Target, the UBL3-like ubiquitin domain-containing protein of Stentor coeruleus: MISLNFIFPNTDQRIVKKYKSTDKIYQIKESLLSNLPSNINKNTIDYMRFFSMGKELSDSKTLSAYPLPDPSHPMPIHVHLLYLQTARVTPMCCDLCYIL

Starting antibody Fv: VH: DVQLQESGPGLVKPSQSLSLTCTVTGYSSISISIQNWIRQFPGNKLEWMGYINLSGNTYYNPSLKSRISITRDTSKNQFFLQLNSVTTEDTATYYCAIIFDSSVYWGQGTLVTVSA VL: DIVLTQSPTIMSVSPGEKVTLTCSASSSGSSGSMYWYQQKPGSSPKVWIYSTSNLISGVPARFSGSGSGTSYSLTISSMEAEDAASYFCLQRYNRLSTFGGGTKLELK

Co-folded model of the target and the binder:
């Protein structure tokens, strides 16, 4: 079991949860959608991206594809939520998400 | 290797409803993706029809808003198009597409002909 | 709503010639960005250029994209036979994804 620390840019709330090294990133995203910080409205989220150590985590890969920086601390996962219905400008870091 | 496949009747009569299924396979989940329907008319024009997002909310092309419904079944990794009150103007190749892993995956397309 | 106008509808080009395909928007999009798709007969469209000027991985370096505001272009520095295809621009504006009418690029 690997502990993940989910970091959201717009809130101080932290979510720490354990996952198997064989869990795929998309499965971890499904799990997180069921347990979001209280100030985040699930119904408004169009897309979700995970980043750790400046690298985007691929949905199709297992957690074991990404080395733990320090096994004594939860792995930090920066969660980037996209809100297409409220966006006026396509975010530069996620241009492919807006292709359609 | 994400794959999408459209399925449904290739012939629909005017005034009836067009119903299509997109089945997604290959280590992907529609529960965390954006699911789209696009059609291509005779003469090659493309029209984006609408999408359903990871939270199940839909946005439709205003030209279709009163006639279109996009739904999904995440447990089967499928999403659906319903287009009501079709006319011969709805004859097109229908594509499903998803945004997954910051990439766009398209189905092969299925021709639907609306004819009496 | 936004209308994307691509002209010409059909363009015939000799091998080695420079190609410029244009896409005009009826108003500035919310992002000021344009996307381009390539489609060959019998295949689904494939994203080719994203965010106006960025090539999708595997797209030959002879392709480029440029533009801002309401005027955008896709350029091929030297036409090759494999570049013959239909090209569509796309822009997201006001929660609507809109395709241009397309330009069919033929090898003369």
């Amino acid at each position: 079991m690997i502990s993940l620390n989910f970091i959201f840019p717009n809130t101080d709330q932290r979510i720490v949860k354990k996952y198997k090294s064989t869990d795929k990133i998309y499965q971890i995203k499904e799990s997180l959608l069921s347990n979001l910080p209280s100030n985040i409205n699930k119904n408004t989220i169009d897309y979700m991206r995970f980043f750790s150590m400046g690298k985007e985590l691929s949905d199709s890969k297992t957690l074991s594809a990404y080395p733990l920086p320090d096994p004594s601390h939860p792995m930090p996962i920066h969660v980037h939520l996209l809100y297409l219905q409220t966006a006026r400008v396509t975010p530069m870091c996620c241009d492919l998400c807006y292709i359609l | 290797d994400v794959q999408l496949q459209e399925s449904g009747p290739g012939l629909v009569k005017p005034s009836q409803s067009l119903s299509l299924t997109c089945t997604v396979t290959g280590y992907s989940s529609i529960s965390i993706s954006i699911q789209n329907w696009i059609r291509q008319f005779p003469g090659n024009k493309l029209e984006w029809m609408g999408y359903i997002n990871l939270s199940g909310n839909t946005y439709y092309n205003p030209s279709l808003k009163s006639r279109i419904s996009i739904t999904r079944d995440t447990s089967k990794n499928q999403f659906f198009l319903q287009l009501n009150s079709v006319t011969t103007e709805d004859t097109a190749t229908y594509y499903c597409a998803i945004i997954f892993d910051s990439s766009v995956y398209w189905g092969q397309g299925t021709l639907v002909t609306v004819s009496a | 709503d936004i209308v994307l106008t691509q002209s010409p509808t059909i363009m015939s080009v000799s091998p080695g010639e420079k190609v410029t395909l244009t896409c005009s928007a009826s108003s500035s999009g919310s992002s000021g960005s344009m996307y381009w798709y390539q489609q060959k007969p019998g295949s689904s469209p494939k994203v080719w250029i994203y965010s106006t000027s960025n090539l999708i991985s595997g797209v030959p370096a002879r392709f480029s994209g440029s533009g801002s505001g309401t005027s955008y272009s896709l350029t091929i520095s030297s036409m090759e036979a494999e570049d013959a295809a239909s090209y569509f621009c796309l822009q997201r504006y006001n929660r609507l994804s809109t395709f241009g009418g397309g330009t069919k690029l033929e090898l003369k």

Binder residues are marked HC (heavy chain) or LC (light chain) and numbered sequentially along each chain. Unmarked residues belong to the target.

The site runs from a helix bearing Tyr26, Lys29, Glu30 and Leu33, across the strand around Asp46 and Tyr47, to the largely hydrophobic C-terminal stretch from Asp95 to Leu100. Initially, HC CDR1 meets the helix, HC CDR2 covers Lys42 to Tyr47, and HC CDR3 reaches Tyr47, Glu56, Ser58 and Asp59. The LC touches Leu84, Gln85 and the C-terminal stretch. All complexes here are computer models, and every binding outcome is a prediction drawn from them, not a measurement.

## Variant 1

With HC Y59V, I99M and D101L, the antibody is predicted to bind far worse than the starting design. No reliable pose emerges, so only the old contacts are known. HC Tyr59 rests on Gln85 and HC Ile99 on Tyr47, while HC Asp101 hydrogen-bonds with Tyr47, Ser58 and Asp59. Leucine cannot make side-chain hydrogen bonds, a possible cause that cannot be separated from the other mutations.

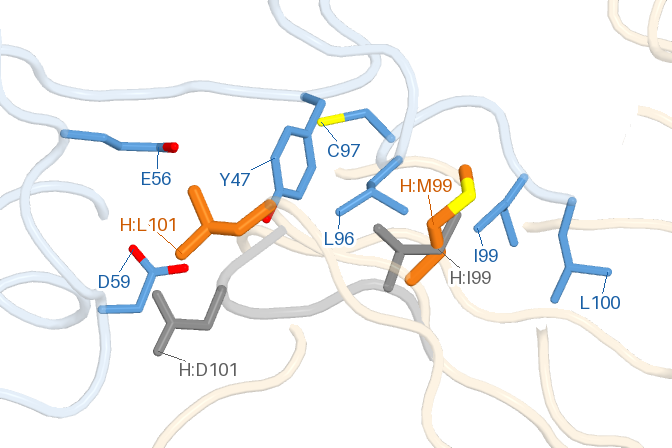
HC D101L and I99M laid onto the earlier pose near Tyr47, Glu56 and Asp59, with old side chains gray, new ones orange and target residues blue. Only one of the repeated predictions is pictured each time, with dashes for its possible hydrogen bonds; only those that persist from model to model count as bonds in the text.

## Variant 2

HC L54V with LC S31T and Y50V is predicted to be neutral. HC Val54 no longer reaches Leu33, but stays against Ile45, Asp46 and Tyr47 and adds a backbone hydrogen bond with Asp46. LC Val50 keeps Asp95 and gives up Leu96, and LC Thr31 remains peripheral. A new salt bridge from LC Arg95 to Asp46 may offset the lost packing. The starting design stays.

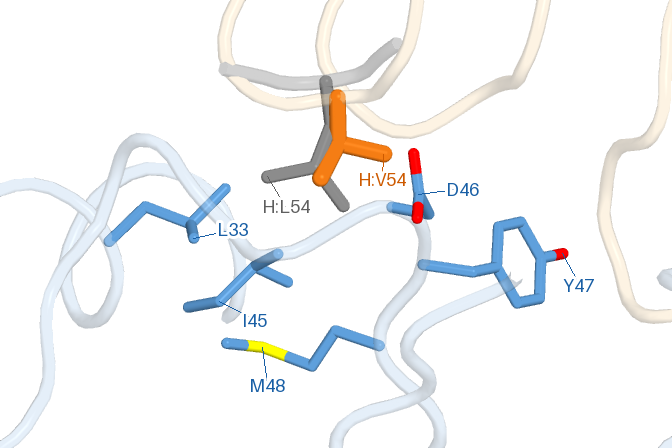
HC L54V beside Leu33 and Ile45 to Met48.

## Variant 3

The calculation disfavors HC Y27L and I34V combined with LC Y35R. LC Arg35 gains a salt bridge to Asp95 and hydrogen bonds to the C-terminal backbone. However, the shorter HC Val34 only grazes Asp46 and Tyr47, and HC CDR2 loosens from Ile45. HC position 27 is marginal with either residue. The added polar contacts may fail to repay the looser fit on the strand.

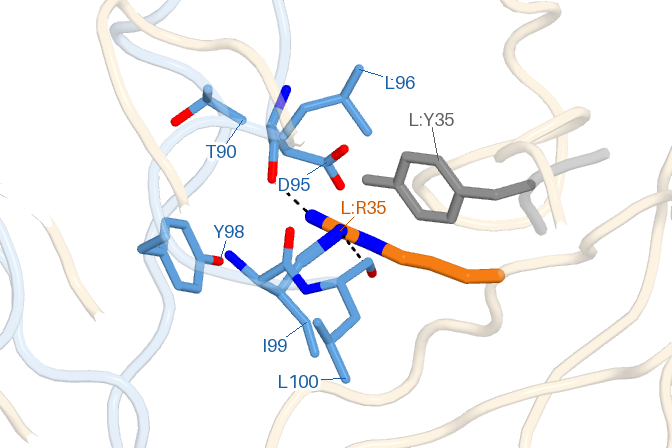
LC Y35R among Asp95, Leu96, Ile99 and Leu100.

## Variant 4

HC D101Y paired with LC S30G is predicted to be severely damaging. HC Tyr101 finds Lys29, Met48 and Arg49, but the hydrogen bonds to Tyr47, Ser58 and Asp59 disappear, and HC Ser102 loses its backbone bond to Tyr47. LC position 30 hardly meets the target, making the tyrosine the likelier cause. The compact aspartate appears to suit this spot despite the like charge of Asp59.

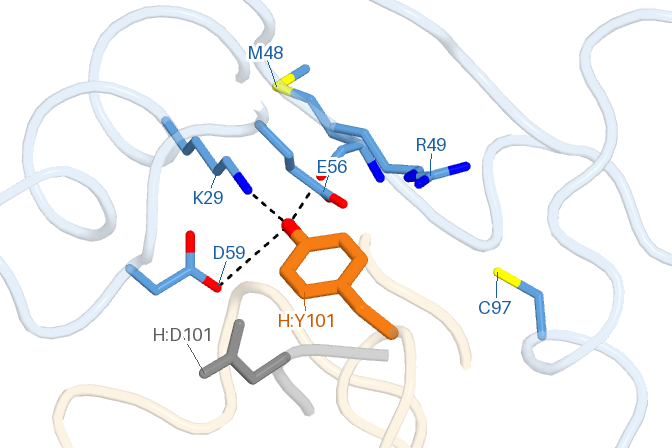
HC D101Y near Lys29, Met48, Arg49 and Asp59, with the old binder laid onto the new pose.

## Variant 5

HC Y59H and LC S30P are predicted to be tolerated, without displacing the starting design. HC His59 leaves Gln85 and just brushes Asp46, while LC Pro30, like the serine, makes no lasting contact. The tyrosine's packing on Gln85 seems dispensable.

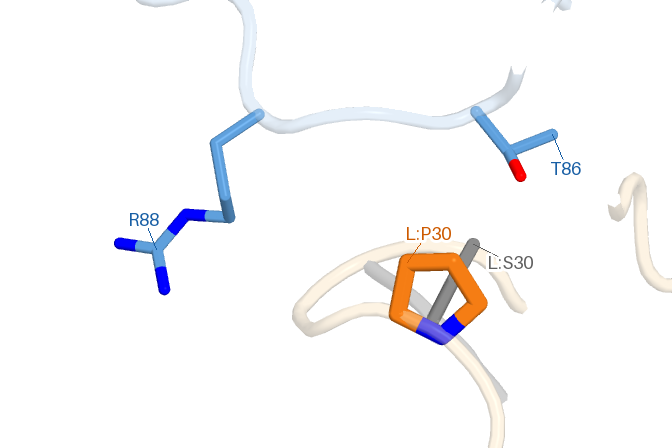
LC S30P with Thr86 and Arg88.

## Variant 6

A variant carrying HC I32G, L54V and Y59W plus LC R95Y is predicted to bind much more weakly. The model cannot settle on a pose. Glycine removes the side chain that lay on Tyr26, Lys29 and Glu30, and both residues that contacted Gln85 are replaced. HC L54V was tolerated in variant 2, so suspicion falls more on the other mutations.

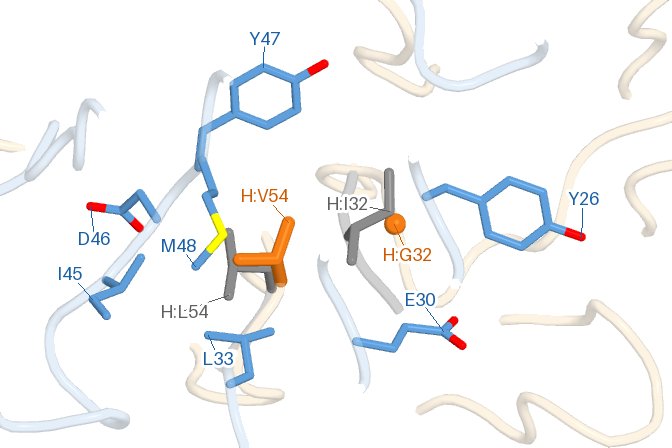
HC L54V and I32G with Tyr26, Glu30, Leu33 and Ile45 to Met48.

## Variant 7

HC L54T and S102R, together with LC Y35N and R92F, are strongly disfavored by the calculation. HC Thr54 hydrogen-bonds to the Asp46 backbone and still touches Leu33, but stops packing along the strand. HC Arg102 forms a salt bridge with Glu56, at the price of approaching the positive Arg49 and losing the backbone bond to Tyr47. LC Asn35 trades packing on Ile99 for a hydrogen bond to Leu100, and LC Phe92 does the reverse. Lost strand packing and charge repulsion are both plausible costs.

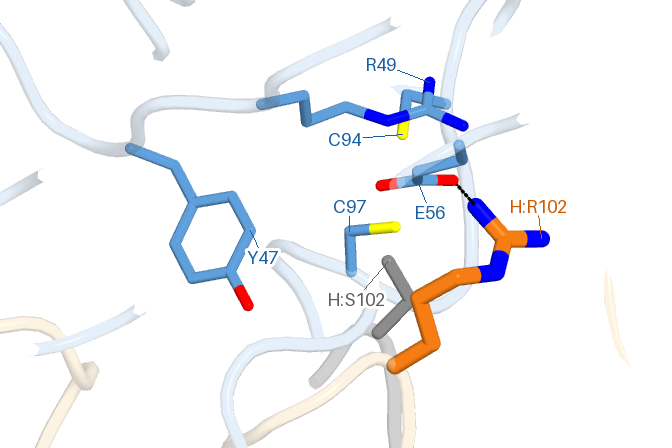
HC S102R near Tyr47, Arg49 and Glu56.

## Variant 8

Predicted binding is essentially unchanged by HC F100L and LC S51L. HC Leu100 gives up the ring's packing on Tyr26 and Asp59, while LC Leu51 settles against Asp95 and HC CDR1 picks up contacts with Tyr26 and Ser60. The aromatic ring looks replaceable, but the starting design is still the best design so far.

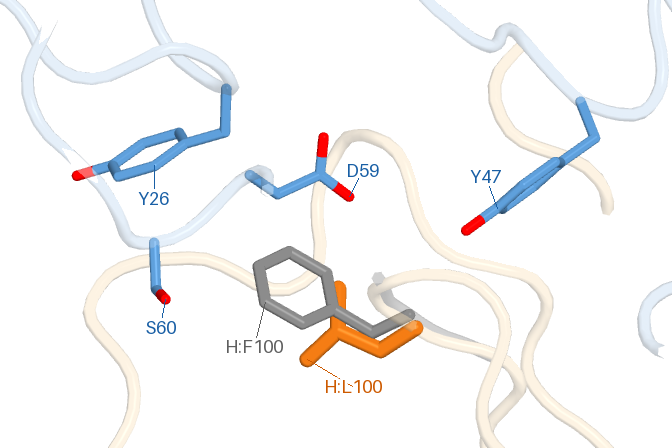
HC F100L with Tyr26, Tyr47, Asp59 and Ser60.

## Variant 9

Combining HC D101Y and V104T with LC Y35L is predicted to be highly deleterious. No dependable pose is found. HC Asp101 is again removed, and the other mutations alter residues that lay against Ile99, one of them becoming more polar. Either disturbance could contribute.

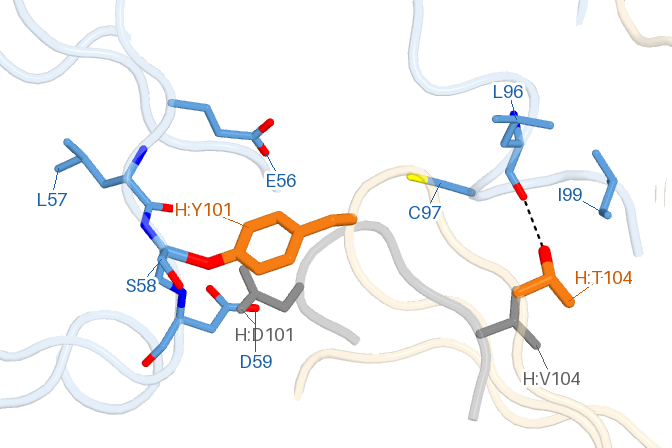
HC D101Y and V104T with Glu56 to Asp59, Leu96, Cys97 and Ile99.

## Variant 10

With HC I32V, L54I and F100M plus LC N94Y, the antibody is predicted to bind better. HC Ile54 keeps all of the leucine's contacts, extends to Met48 and forms a backbone hydrogen bond with Asp46. It may combine valine's strand-friendly branching with enough length to reach Leu33. HC Val32 retains Tyr26 and Lys29 but leaves Glu30, while HC Met100 and LC Tyr94 touch the target only lightly. The salt bridge between LC Arg95 and Asp46 also appears. No mutation can be credited alone, and all four carry forward in the new best design so far.

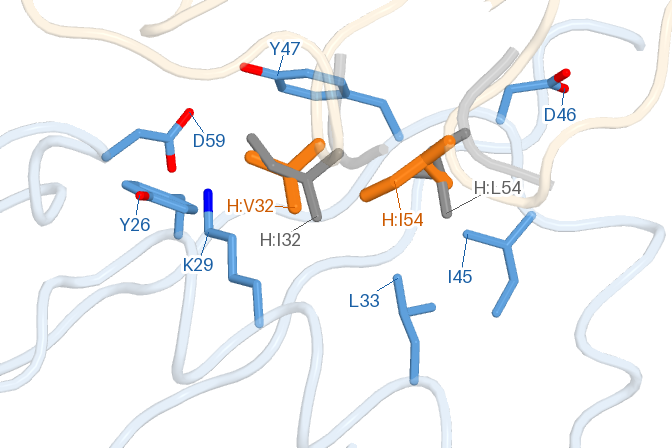
HC L54I and I32V with Tyr26, Lys29, Leu33 and Ile45 to Tyr47.

## Variant 11

HC V32E and N57T with LC R95H are predicted to bind far worse than variant 10. Without a trustworthy pose, the explanation is tentative. Glutamate puts a negative charge where HC Val32 lay on Tyr26 and Lys29, not far from Glu30. Histidine, shorter and mostly neutral, is unlikely to preserve the salt bridge from LC Arg95 to Asp46. The effect on the hydrogen bond from HC position 57 to Asn43 is unknown.

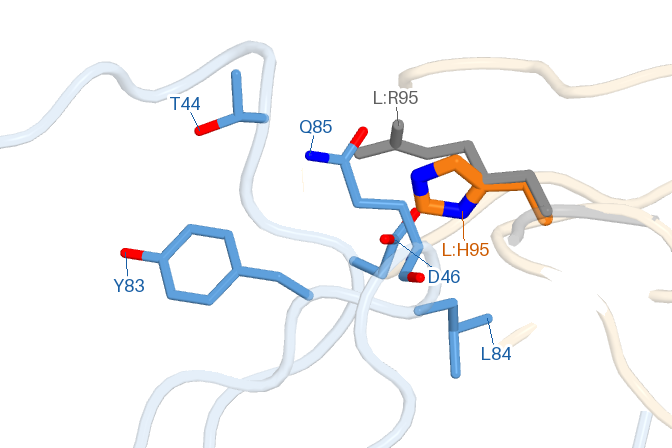
LC R95H laid onto the earlier pose near Thr44, Asp46, Leu84 and Gln85.

## Variant 12

The calculation heavily disfavors HC I54Q and S55P with LC Y35F. HC Gln54 hydrogen-bonds to the Met48 backbone but abandons Leu33 and Ile45. HC Pro55 packs against Lys42 and Ile45 without the serine's hydrogen bond, and LC Phe35 shifts from Ile99 to Cys97. As with threonine in variant 7, a polar residue at HC position 54 seems a poor match for this hydrophobic patch, though neither was tried alone.

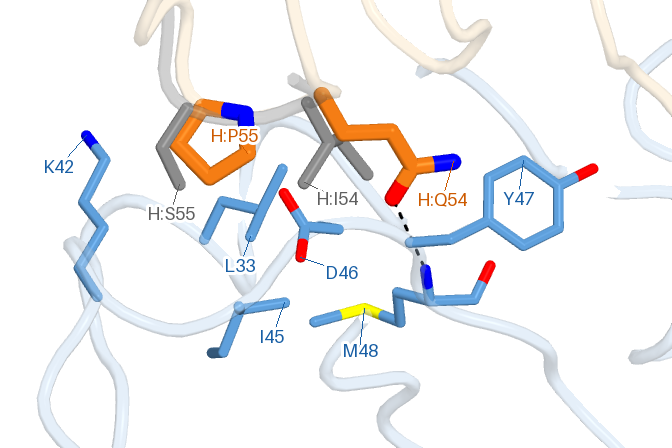
HC I54Q and S55P with Leu33, Lys42 and Ile45 to Met48.

## Variant 13

HC I99L and S102Y plus LC Y35A are predicted to weaken binding. HC Tyr102 leans on Arg49 but loses the serine's hydrogen bonds to Arg49 and Glu56. LC Ala35 is too short to do more than skim Tyr98 and Ile99. New packing by HC Leu99 on Leu96 apparently does not compensate.

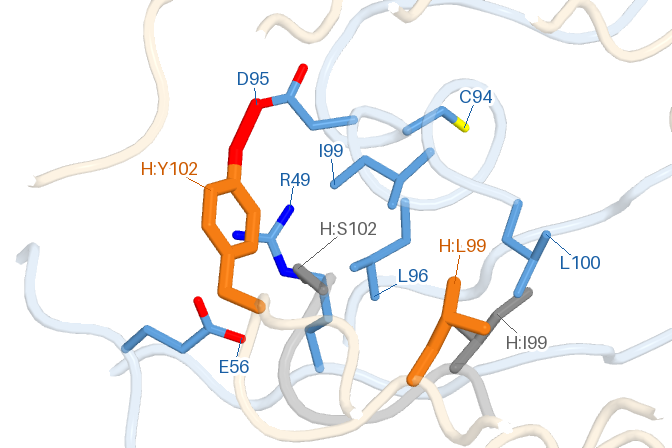
HC S102Y and I99L with Arg49, Glu56, Leu96 and Ile99.

## Variant 14

Together, HC S31G and I34F are predicted to be very damaging. HC Gly31 cannot keep the hydrogen bond to Glu30. HC Phe34 adds Cys97 and Tyr98 to its contacts, but HC CDR3 loses hydrogen bonds to Tyr47 and Glu56, suggesting that the ring crowds its neighbors. Variant 10 remains the best design so far.

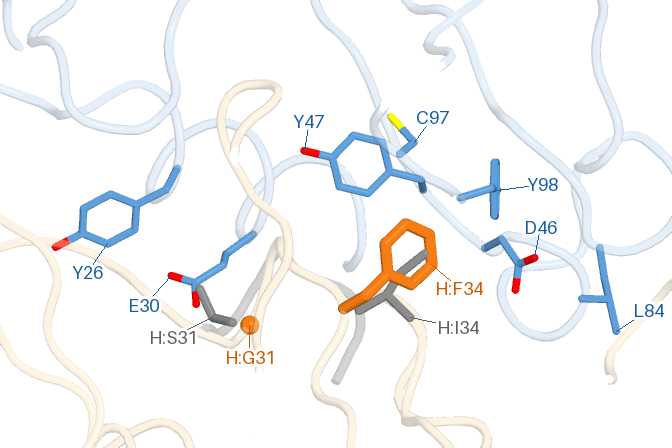
HC I34F and S31G with Glu30, Asp46, Tyr47, Cys97 and Tyr98.

## Variant 15

HC N53S and S55A with LC S97A are predicted to bind more tightly than variant 10. HC Ser53 and HC Ala55 still lie against Asp46 and Lys42 but shed their predecessors' hydrogen bonds, and LC Ala97 lets go of Leu100. HC Ile99 regains its packing on Tyr47. Smaller side chains may let the loops seat better, but the contacts do not clearly explain the gain. All three mutations are kept.

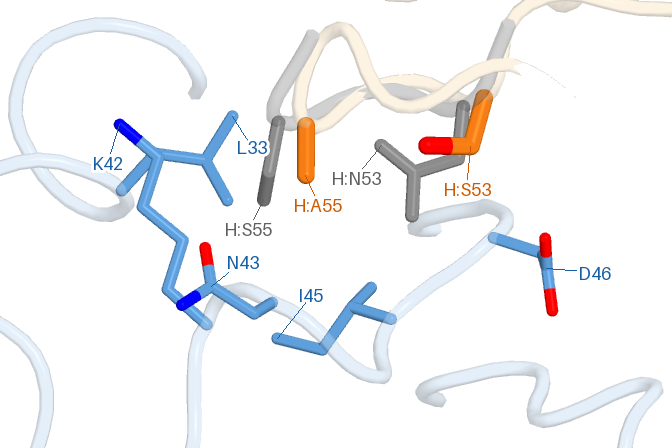
HC S55A and N53S with Lys42, Asn43, Ile45 and Asp46.

## Variant 16

Adding HC Y27F and LC A97V is predicted to be neutral. HC Phe27 moves against Asp59 and Ser60, and LC Val97 reaches Leu100. This extra packing brings no evident benefit, so variant 15 stays the best design so far.

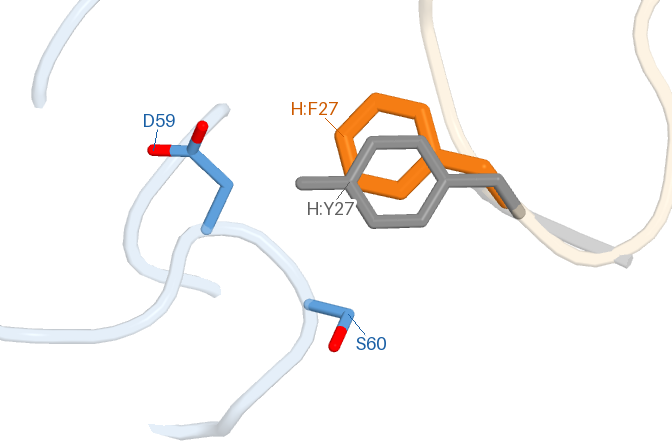
HC Y27F beside Asp59 and Ser60.

## Variant 17

HC Q35L and N57S are predicted to be advantageous, and both are retained. HC Ser57 preserves the asparagine's hydrogen bond to the Asn43 backbone. Neither residue at HC position 35 has a stable target contact, so any effect there is probably indirect. Elsewhere, HC Ser53 gains a hydrogen bond to the Ile45 backbone, HC Ile99 reaches Cys97 and HC Val104 meets Leu96. Which mutation drives this adjustment is unresolved.

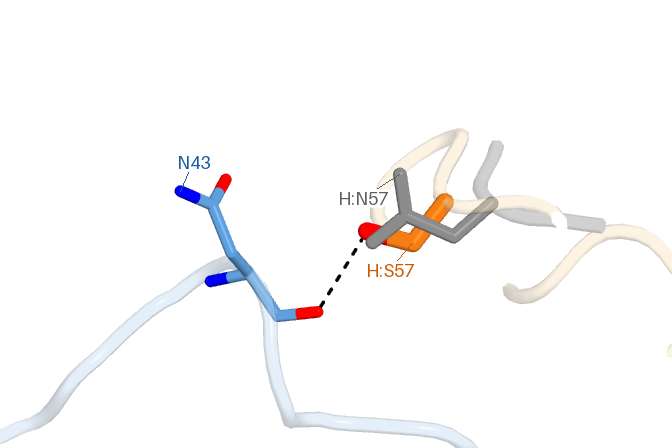
HC N57S beside Asn43.

## What the target wants

Variant 17 is the best overall and is predicted to bind far better than the start, with a confidently modeled interface. It carries HC I32V, Q35L, N53S, L54I, S55A, N57S and F100M, and LC N94Y and S97A.

Final design: VH: DVQLQESGPGLVKPSQSLSLTCTVTGYSSISVSILNWIRQFPGNKLEWMGYISIAGSTYYNPSLKSRISITRDTSKNQFFLQLNSVTTEDTATYYCAIIMDSSVYWGQGTLVTVSA VL: DIVLTQSPTIMSVSPGEKVTLTCSASSSGSSGSMYWYQQKPGSSPKVWIYSTSNLISGVPARFSGSGSGTSYSLTISSMEAEDAASYFCLQRYYRLATFGGGTKLELK

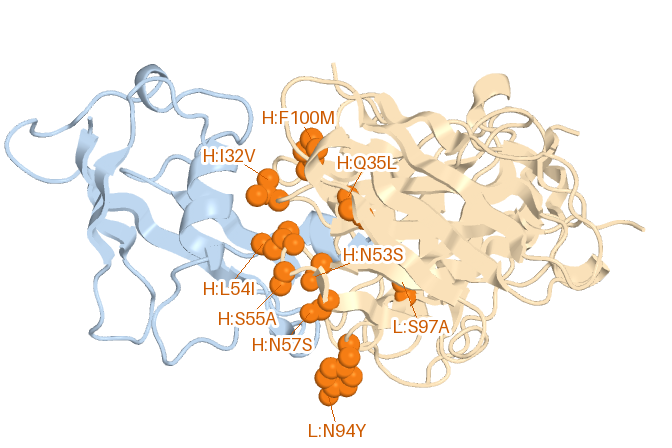
The whole final complex, with the target pale blue, the binder pale orange and side chains that differ from the start as orange spheres.

The predictions favor a snug aliphatic fit on the strand and adjoining helix, although every mutation was judged in combination with others. That means isoleucine at HC 54 between Leu33 and Ile45 to Met48, isoleucine at HC 34 over Asp46 and Tyr47, and valine or isoleucine at HC 32 against Tyr26 and Lys29. Small residues at HC 53, 55 and 57 suit the surface from Lys42 to Asp46.

The favored designs keep HC Ser31 on Glu30, HC Asp101 on Tyr47, Ser58 and Asp59, and HC Ser102 between Arg49 and Glu56. They also pair LC Arg95 with Asp46 and enclose the C-terminal stretch with LC Tyr35, LC Arg92 and HC Ile99. There is more latitude at HC 27 and 100 and at LC 30 and 97.

The calculations argue against polar residues at HC 54, glycine or glutamate at HC 32, resizing HC Ile34, bulky residues at HC 101 or 102, and replacing LC Tyr35 or LC Arg95. A new salt bridge or extra packing is not enough to improve predicted binding when the fit around Asp46 and Tyr47 suffers.